The target is CD209 antigen-like protein E from Cyprinoidei.

Target sequence: MKNWSDSRQFCRDHGADLVIIKSKEKQSRVYSFIKENMGVSVWIGLSDIEIEGNMKWVDNSPLKEGFWLKGEPNDNGGNEDCVLMNTNPDLNNWNDISCSEKGRILCE

Starting nanobody, numbered sequentially like the target: QVQLQESGGGLVQAGGSLRLSCAASGNISRIFDYGWYRQAPGKEREFVAAIFLDGDTNYADSVKGRFTISRDNAKNTVYLQMNSLKPEDTAVYYCASGFLEYWGQGTQVTVSS

In silico complex, binder last:
Amino acid sequence: MKNWSDSRQFCRDHGADLVIIKSKEKQSRVYSFIKENMGVSVWIGLSDIEIEGNMKWVDNSPLKEGFWLKGEPNDNGGNEDCVLMNTNPDLNNWNDISCSEKGRILCE
Amino acid sequence: QVQLQESGGGLVQAGGSLRLSCAASGNISRIFDYGWYRQAPGKEREFVAAIFLDGDTNYADSVKGRFTISRDNAKNTVYLQMNSLKPEDTAVYYCASGFLEYWGQGTQVTVSS
């Protein structure tokens, strides 16, 4: 498991990037895939590293609507927030946390 | 397209071991994860094990400590080492990849008591 930036670099070193989720259909497929990985948090390709408070996908597109845990995102993050998909049994399972935390790598 | 081909199944006595292989071919440059699943007659398909690009693994509770997933990237092949086999492990075993988009045809594992 790696922090967000190292996880992204790992994917890019293999000709990929962190997973991007812009639809409910994609969220459902990725959720079903990782559902079997109980107790494992997964990085997705969403952060505000470039402009604080402005979440952007690794393809440089802005976030429009996300699949957040209830109460997220709210002022829970500090500087530089990255998005982790948690393992709870709900499709709304994104959490914004420090980019220095560790998560499992999921490339696409 | 991506092709996945399982091999290594067969009949084995309880307590025995088998090693399954899954060979990947075709347009595999964008395939970074592999998993093993199994389905017994009249039952739903269930997760067995997964391995990711960075070498992290995950296992179903029912197989932890008995099964080991591994990969050989040079051969584009994923393995499932199955030890201490039990009759309840009897199933068709499938290899899958691409966020469950690509599946092999399956290989039968039968564990006799």
């Amino acid at each position: 498991m790696k922090n967000w930036s190292d996880s992204r670099q790992f994917c890019r070193d293999h000709g990929a990037d962190l997973v991007i989720i812009k639809s409910k259909e994609k969220q459902s497929r990725v959720y079903s895939f990782i559902k079997e990985n109980m107790g494992v948090s997964v990085w997705i390709g969403l952060s505000d590293i470039e402009i604080e408070g402005n979440m952007k996908w690794v393809d440089n597109s802005p976030l429009k609507e996300g699949f957040w845990l209830k109460g997220e995102p709210n002022d829970n993050g500090g500087n530089e927030d990255c998005v982790l998909m948690n393992t709870n049994p709900d499709l709304n399972n994104w959490n914004d946390i420090s980019c220095s935390e560790k998560g499992r790598i999921l490339c696409e | 397209q991506v092709q996945l081909q399982e091999s290594g199944g067969g009949l084995v006595q309880a307590g025995g071991s088998l090693r399954l292989s899954c060979a990947a071919s075709g347009n595999i440059s964008r395939i970074f994860d592999y998993g093993w699943y199994r389905q017994a007659p009249g039952k739903e398909r269930e997760f067995v094990a997964a391995i990711f690009l960075d070498g992290d693994t995950n296992y179903a509770d029912s197989v932890k400590g008995r099964f080991t997933i591994s990969r050989d990237n040079a051969k584009n092949t994923v393995y499932l080492q199955m030890n201490s086999l039990k009759p309840e492990d009897t199933a068709v075993y499938y290899c899958a990849s691409g966020f469950l988009e690509y599946w092999g045809q399956g290989t039968q594992v039968t564990v006799s008591s």

Every structure and binding outcome here is computed rather than measured.

Round 1. The binder's Asp33, in CDR1, rests against target Phe33. Is any binding benefit predicted from D33M?

Result: None, it is a predicted liability. Methionine might seem to suit an aromatic neighbour, but the complex cannot be modelled confidently, so the cause is unclear.

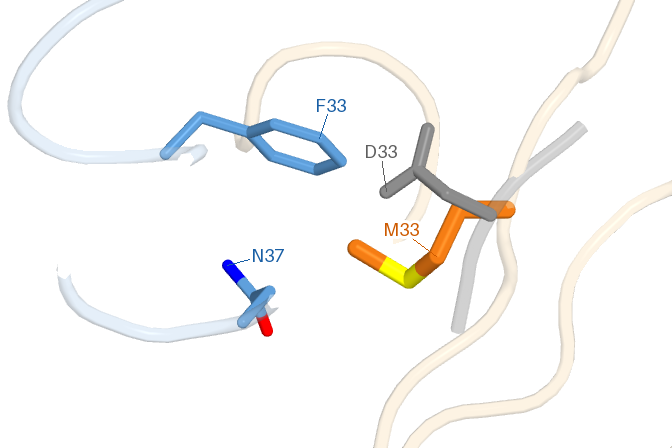
D33M near target Phe33 and Asn37, with the old side chain gray, the new one orange and target residues blue. Throughout, dashed lines are the polar contacts of just the one model drawn; the text goes by what most predictions agree on, which may be fewer bonds.

Round 2. D33G strips the same binder side chain, while D56L replaces a CDR2 aspartate salt-bridged to target Arg104. True or false: this variant would outperform the baseline, the best design so far?

Result: False, it is predicted to underperform. Its placement is uncertain. Losing the charge pair may hurt, but neither mutation can be blamed alone.

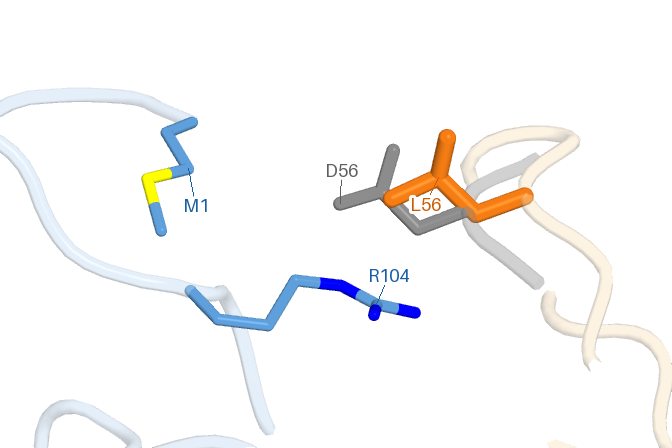
D56L with target Met1 and Arg104.

Round 3. The binder's Arg30, in CDR1, hydrogen-bonds to the backbone of target Gly15. Does R30W leave the target bound more firmly?

Result: No, less firmly, the prediction says. No reliable arrangement emerges, though a rigid ring may lack arginine's flexible reach.

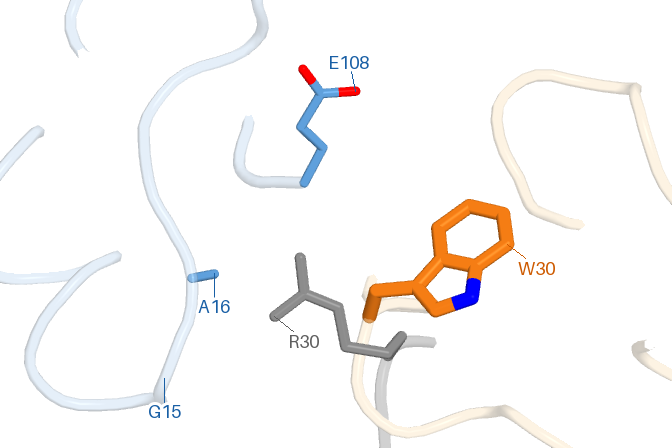
R30W with target Gly15, Ala16 and Glu108.

Round 4. The binder's Asn58, in CDR2, lies against target Asn37. Which better describes the N58R variant, a stronger binder than the baseline or a weaker one?

Result: Neither, it is predicted to bind about equivalently. Arginine keeps that contact but brings positive charge near target Arg104, which may cancel any gain.

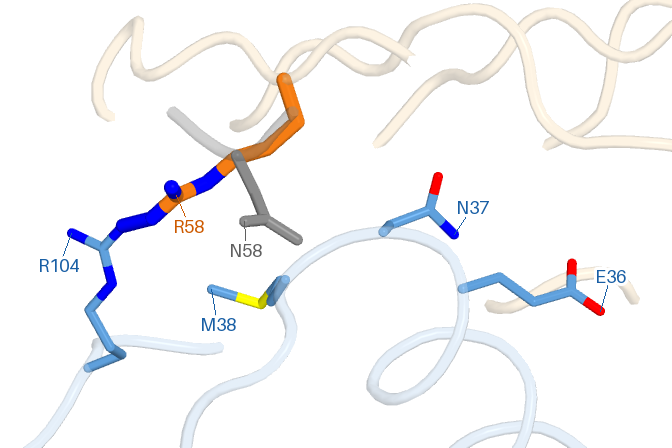
N58R with target Glu36, Asn37, Met38 and Arg104.

Round 5. The binder's Leu53, in CDR2, meets target Phe10, His14 and Cys107. With L53Y, does the nanobody bind the target better than the baseline does, or worse?

Result: Neither, predicted binding is about equal. Tyrosine keeps Phe10 and His14 but loses Cys107, while binder Ala50 picks up target Phe33. The exchange appears even, and the starting design remains the baseline.

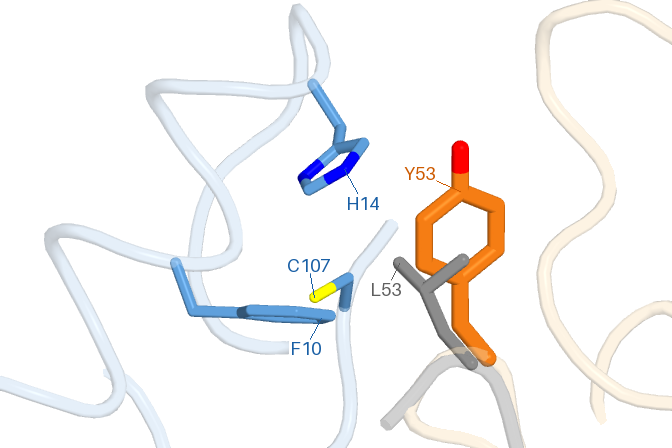
L53Y with target Phe10, His14 and Cys107.

Round 6. Back at the binder's Asn58, which touches target Asn37, is there any benefit from N58T?

Result: Yes, a predicted benefit. Threonine keeps the contact and adds a hydrogen bond to Asn37, probably because its short side chain holds a hydroxyl at a suitable distance. N58T joins the baseline.

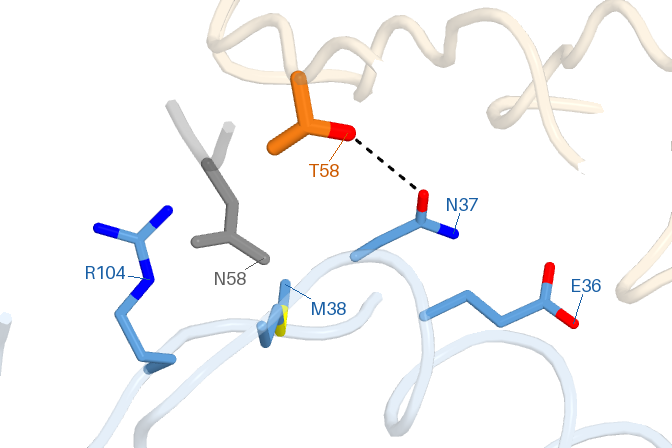
N58T with target Glu36, Asn37, Met38 and Arg104.

Round 7. The binder's Phe32, in CDR1, covers target Ala16 and Glu108, and its Ala50, in CDR2, touches target Phe33. True or false: F32K with A50N would outperform the baseline?

Result: False, the pair is expected to underperform. Both keep their partners, with lysine adding target Cys107 and asparagine adding target Asn37. Binder Phe99 gains target Glu108 but loses its backbone hydrogen bond to target Arg29. That loss, or burying polar groups, could be responsible.

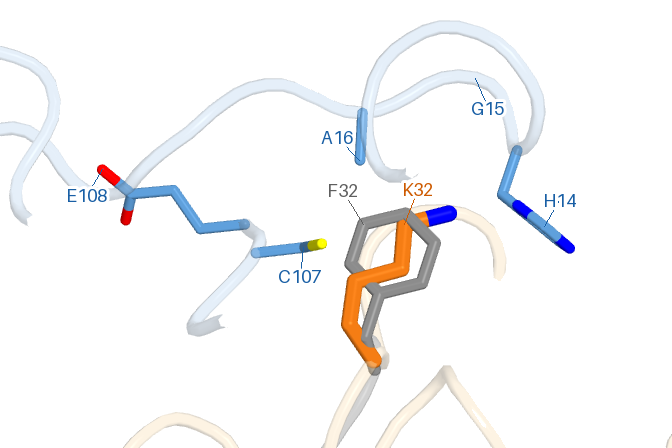
F32K with target His14, Gly15, Ala16, Cys107 and Glu108.

Round 8. The binder's Leu100, in CDR3, sits on Ser32 and Phe33 of a target helix. Does L100A leave the target held more firmly?

Result: No, less firmly in the prediction. Alanine only grazes target Arg29 and Phe33. Binder Gly98 also loses its backbone hydrogen bond to Arg29, and binder Phe47 leaves target Asn37. Bulk here seems to help seat the loop.

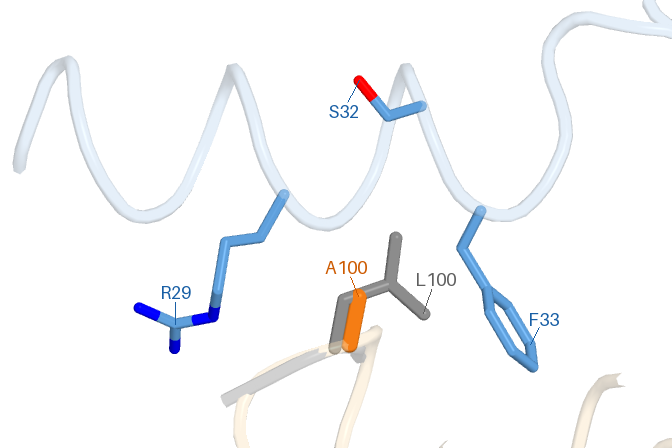
L100A with target Arg29, Ser32 and Phe33.

Round 9. The binder's Glu101, in CDR3, lies against target Arg29 and forms a salt bridge with it. Is the E101Y variant a stronger binder or a weaker one?

Result: A weaker one, as modelled. Tyrosine touches Arg29 without the salt bridge. Binder Phe52 loses target Leu106, although other contacts form, including a hydrogen bond from binder Tyr37 to target Asn37. The ring may shift the fit unfavorably.

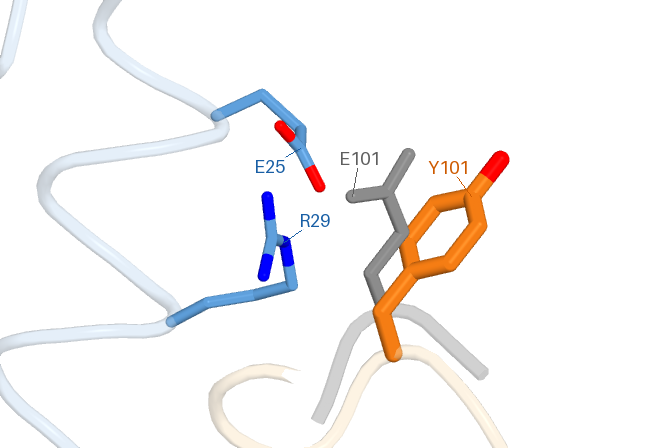
E101Y with target Glu25 and Arg29.

Round 10. The binder's Asp54, in CDR2, contacts target Phe10. Compared with the baseline, does D54N leave the binder with a better hold on the target or a worse one?

Result: Far worse, by prediction, and with no dependable model of the complex. Asparagine is nearly the same shape, so the negative charge may matter, although the Phe10 contact does not explain why.

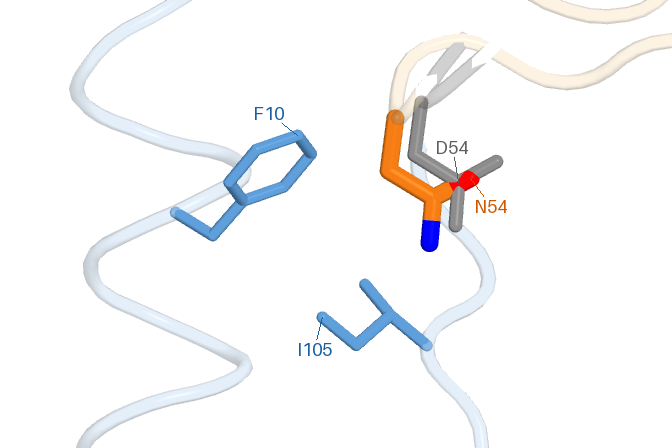
D54N with target Phe10 and Ile105.

Round 11. Returning to the binder's Glu101 and its salt bridge with target Arg29, is there any benefit from E101Q?

Result: No predicted benefit, and no harm. Glutamine stays against Arg29 without the charge pair. The bridge therefore looks dispensable, and tyrosine's penalty more likely came from its shape. Glu101 stays.

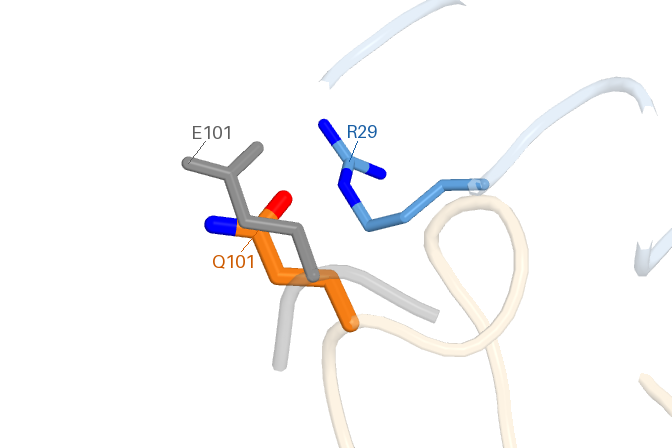
E101Q with target Arg29.

Round 12. The binder's Phe99, in CDR3, nestles among target Val19, Val30, Phe33 and Leu106, and its backbone hydrogen-bonds to target Arg29. True or false: F99L would outperform the baseline?

Result: False, the two are predicted to roughly tie. Leucine keeps the hydrogen bond, Phe33 and Leu106, while both valine contacts and binder Glu101's salt bridge disappear. This hydrophobic patch apparently does not require a ring. The baseline is unchanged.

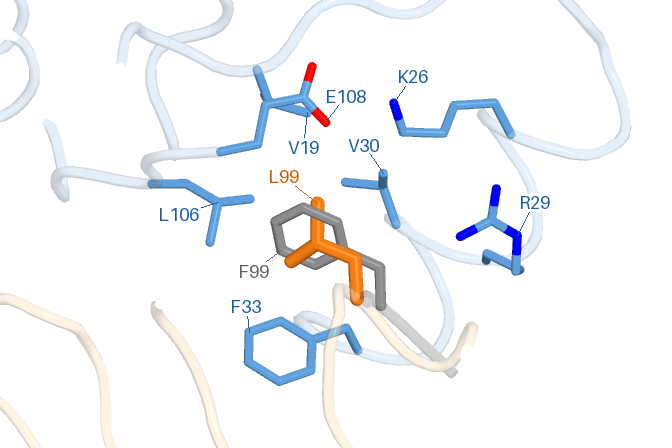
F99L with target Val19, Lys26, Arg29, Val30, Phe33, Leu106 and Glu108.

Round 13. The binder's Asp54 touches target Phe10, and its Thr58 hydrogen-bonds to target Asn37. Do D54R and T58N together leave the target bound more firmly?

Result: No, far less firmly in the prediction, and the binder's position is in doubt. The pair undoes the earlier threonine gain and reverses a charge whose removal already hurt, so both may contribute.

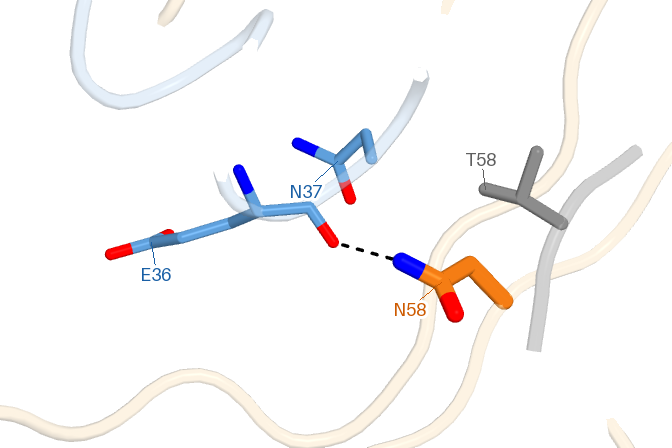
T58N with target Glu36 and Asn37.

Round 14. The binder's Leu100 still rests on target Ser32 and Phe33. Is the L100Y variant a stronger binder or a weaker one?

Result: A stronger one, as computed. Tyrosine keeps both contacts and hydrogen-bonds to target Glu36 and Asn37. Binder Tyr37 and Ala50 also engage Asn37, though binder Phe52 loses target Leu106. The ring likely supplies the bulk alanine lacked, while its hydroxyl reaches polar groups farther along the helix. L100Y is carried forward.

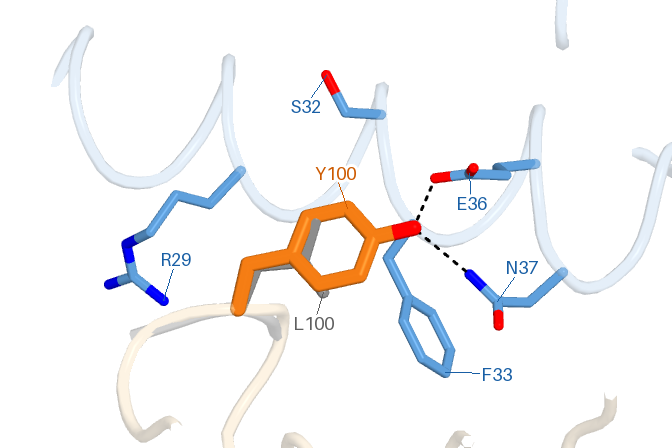
L100Y with target Arg29, Ser32, Phe33, Glu36 and Asn37.

Round 15. The binder's Asp56 forms a salt bridge with target Arg104, and its Phe99 contacts target Val19, Arg29, Val30, Phe33 and Leu106. Would a variant carrying both D56E and F99M bind better than the baseline, or worse?

Result: Better, by prediction. Glutamate lies against Arg104 without the bridge. Methionine keeps Val30, Phe33, Leu106 and the backbone hydrogen bond to Arg29. Binder Asp33 leaves target Phe33, and binder Glu101 loses its salt bridge. These contacts do not explain the gain, and neither mutation can take sole credit. Both enter the baseline.

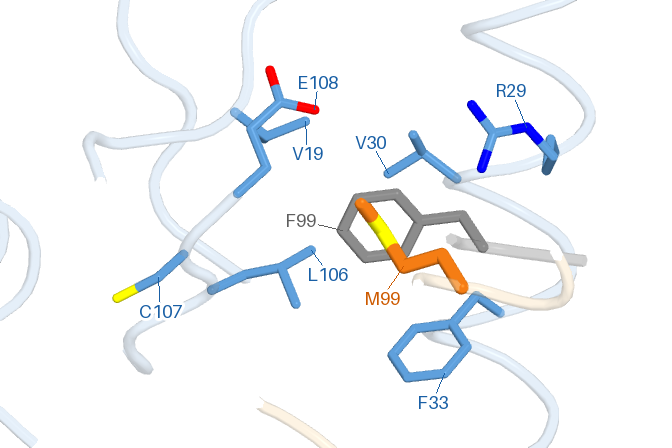
F99M with target Val19, Arg29, Val30, Phe33, Leu106, Cys107 and Glu108.

Round 16. The binder's Asp54 now pairs with target Arg104 as well as touching Phe10, and its Thr58 hydrogen-bonds to the backbone of target Asn37. Is there any benefit from D54E with T58V?

Result: None, the pair is a predicted liability. Glutamate keeps Phe10 but loses the salt bridge, and valine, lacking a hydroxyl, only brushes Asn37. Binder Phe32 shifts to target Leu106 and Cys107, and binder Phe47 leaves target Glu36. Either lost polar bond could explain the decline.

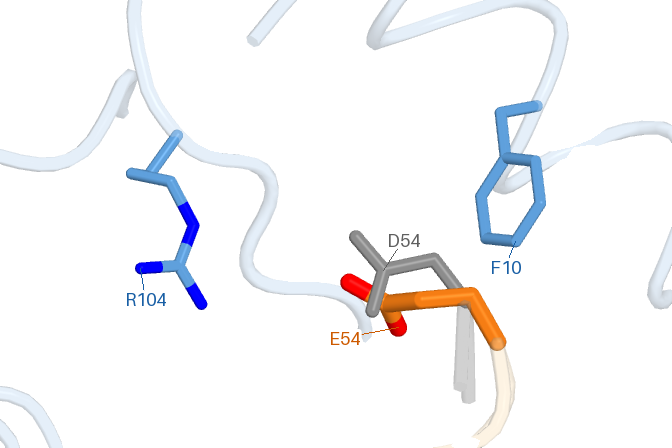
D54E with target Phe10 and Arg104.

The best design comes from round 15 and carries D56E, N58T, F99M and L100Y. It is predicted to bind far better than the start, with a confidently modelled interface.

Final sequence: QVQLQESGGGLVQAGGSLRLSCAASGNISRIFDYGWYRQAPGKEREFVAAIFLDGETTYADSVKGRFTISRDNAKNTVYLQMNSLKPEDTAVYYCASGMYEYWGQGTQVTVSS

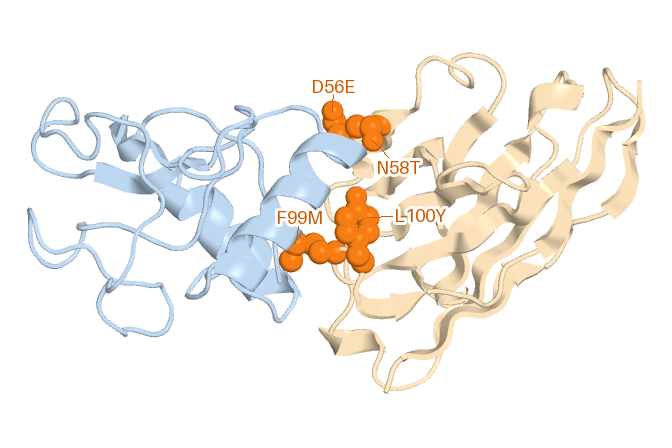
The whole final complex, with the target pale blue, the binder pale orange and side chains that differ from the start as orange spheres.

The predictions favor a binder that covers the target helix from Arg29 to Met38. Binder position 99 suits a hydrophobic side chain against target Phe33 and Leu106, with the backbone at 98 and 99 bonding to target Arg29. Position 100 does best with tyrosine, which combines bulk with hydrogen bonds to target Glu36 and Asn37, and position 58 with threonine, which also bonds to Asn37. The binder's Tyr37, Arg45, Phe47 and Phe52 support this face.

Beside that helix, the predictions favor keeping the binder's Phe32 on target Ala16 and Glu108, leucine or tyrosine at 53 against target Phe10 and His14, and acidic residues near target Arg104, especially Asp54. They discourage replacing that aspartate, shrinking position 100 to alanine, or introducing Trp30, Met33 or Tyr101 into the binder.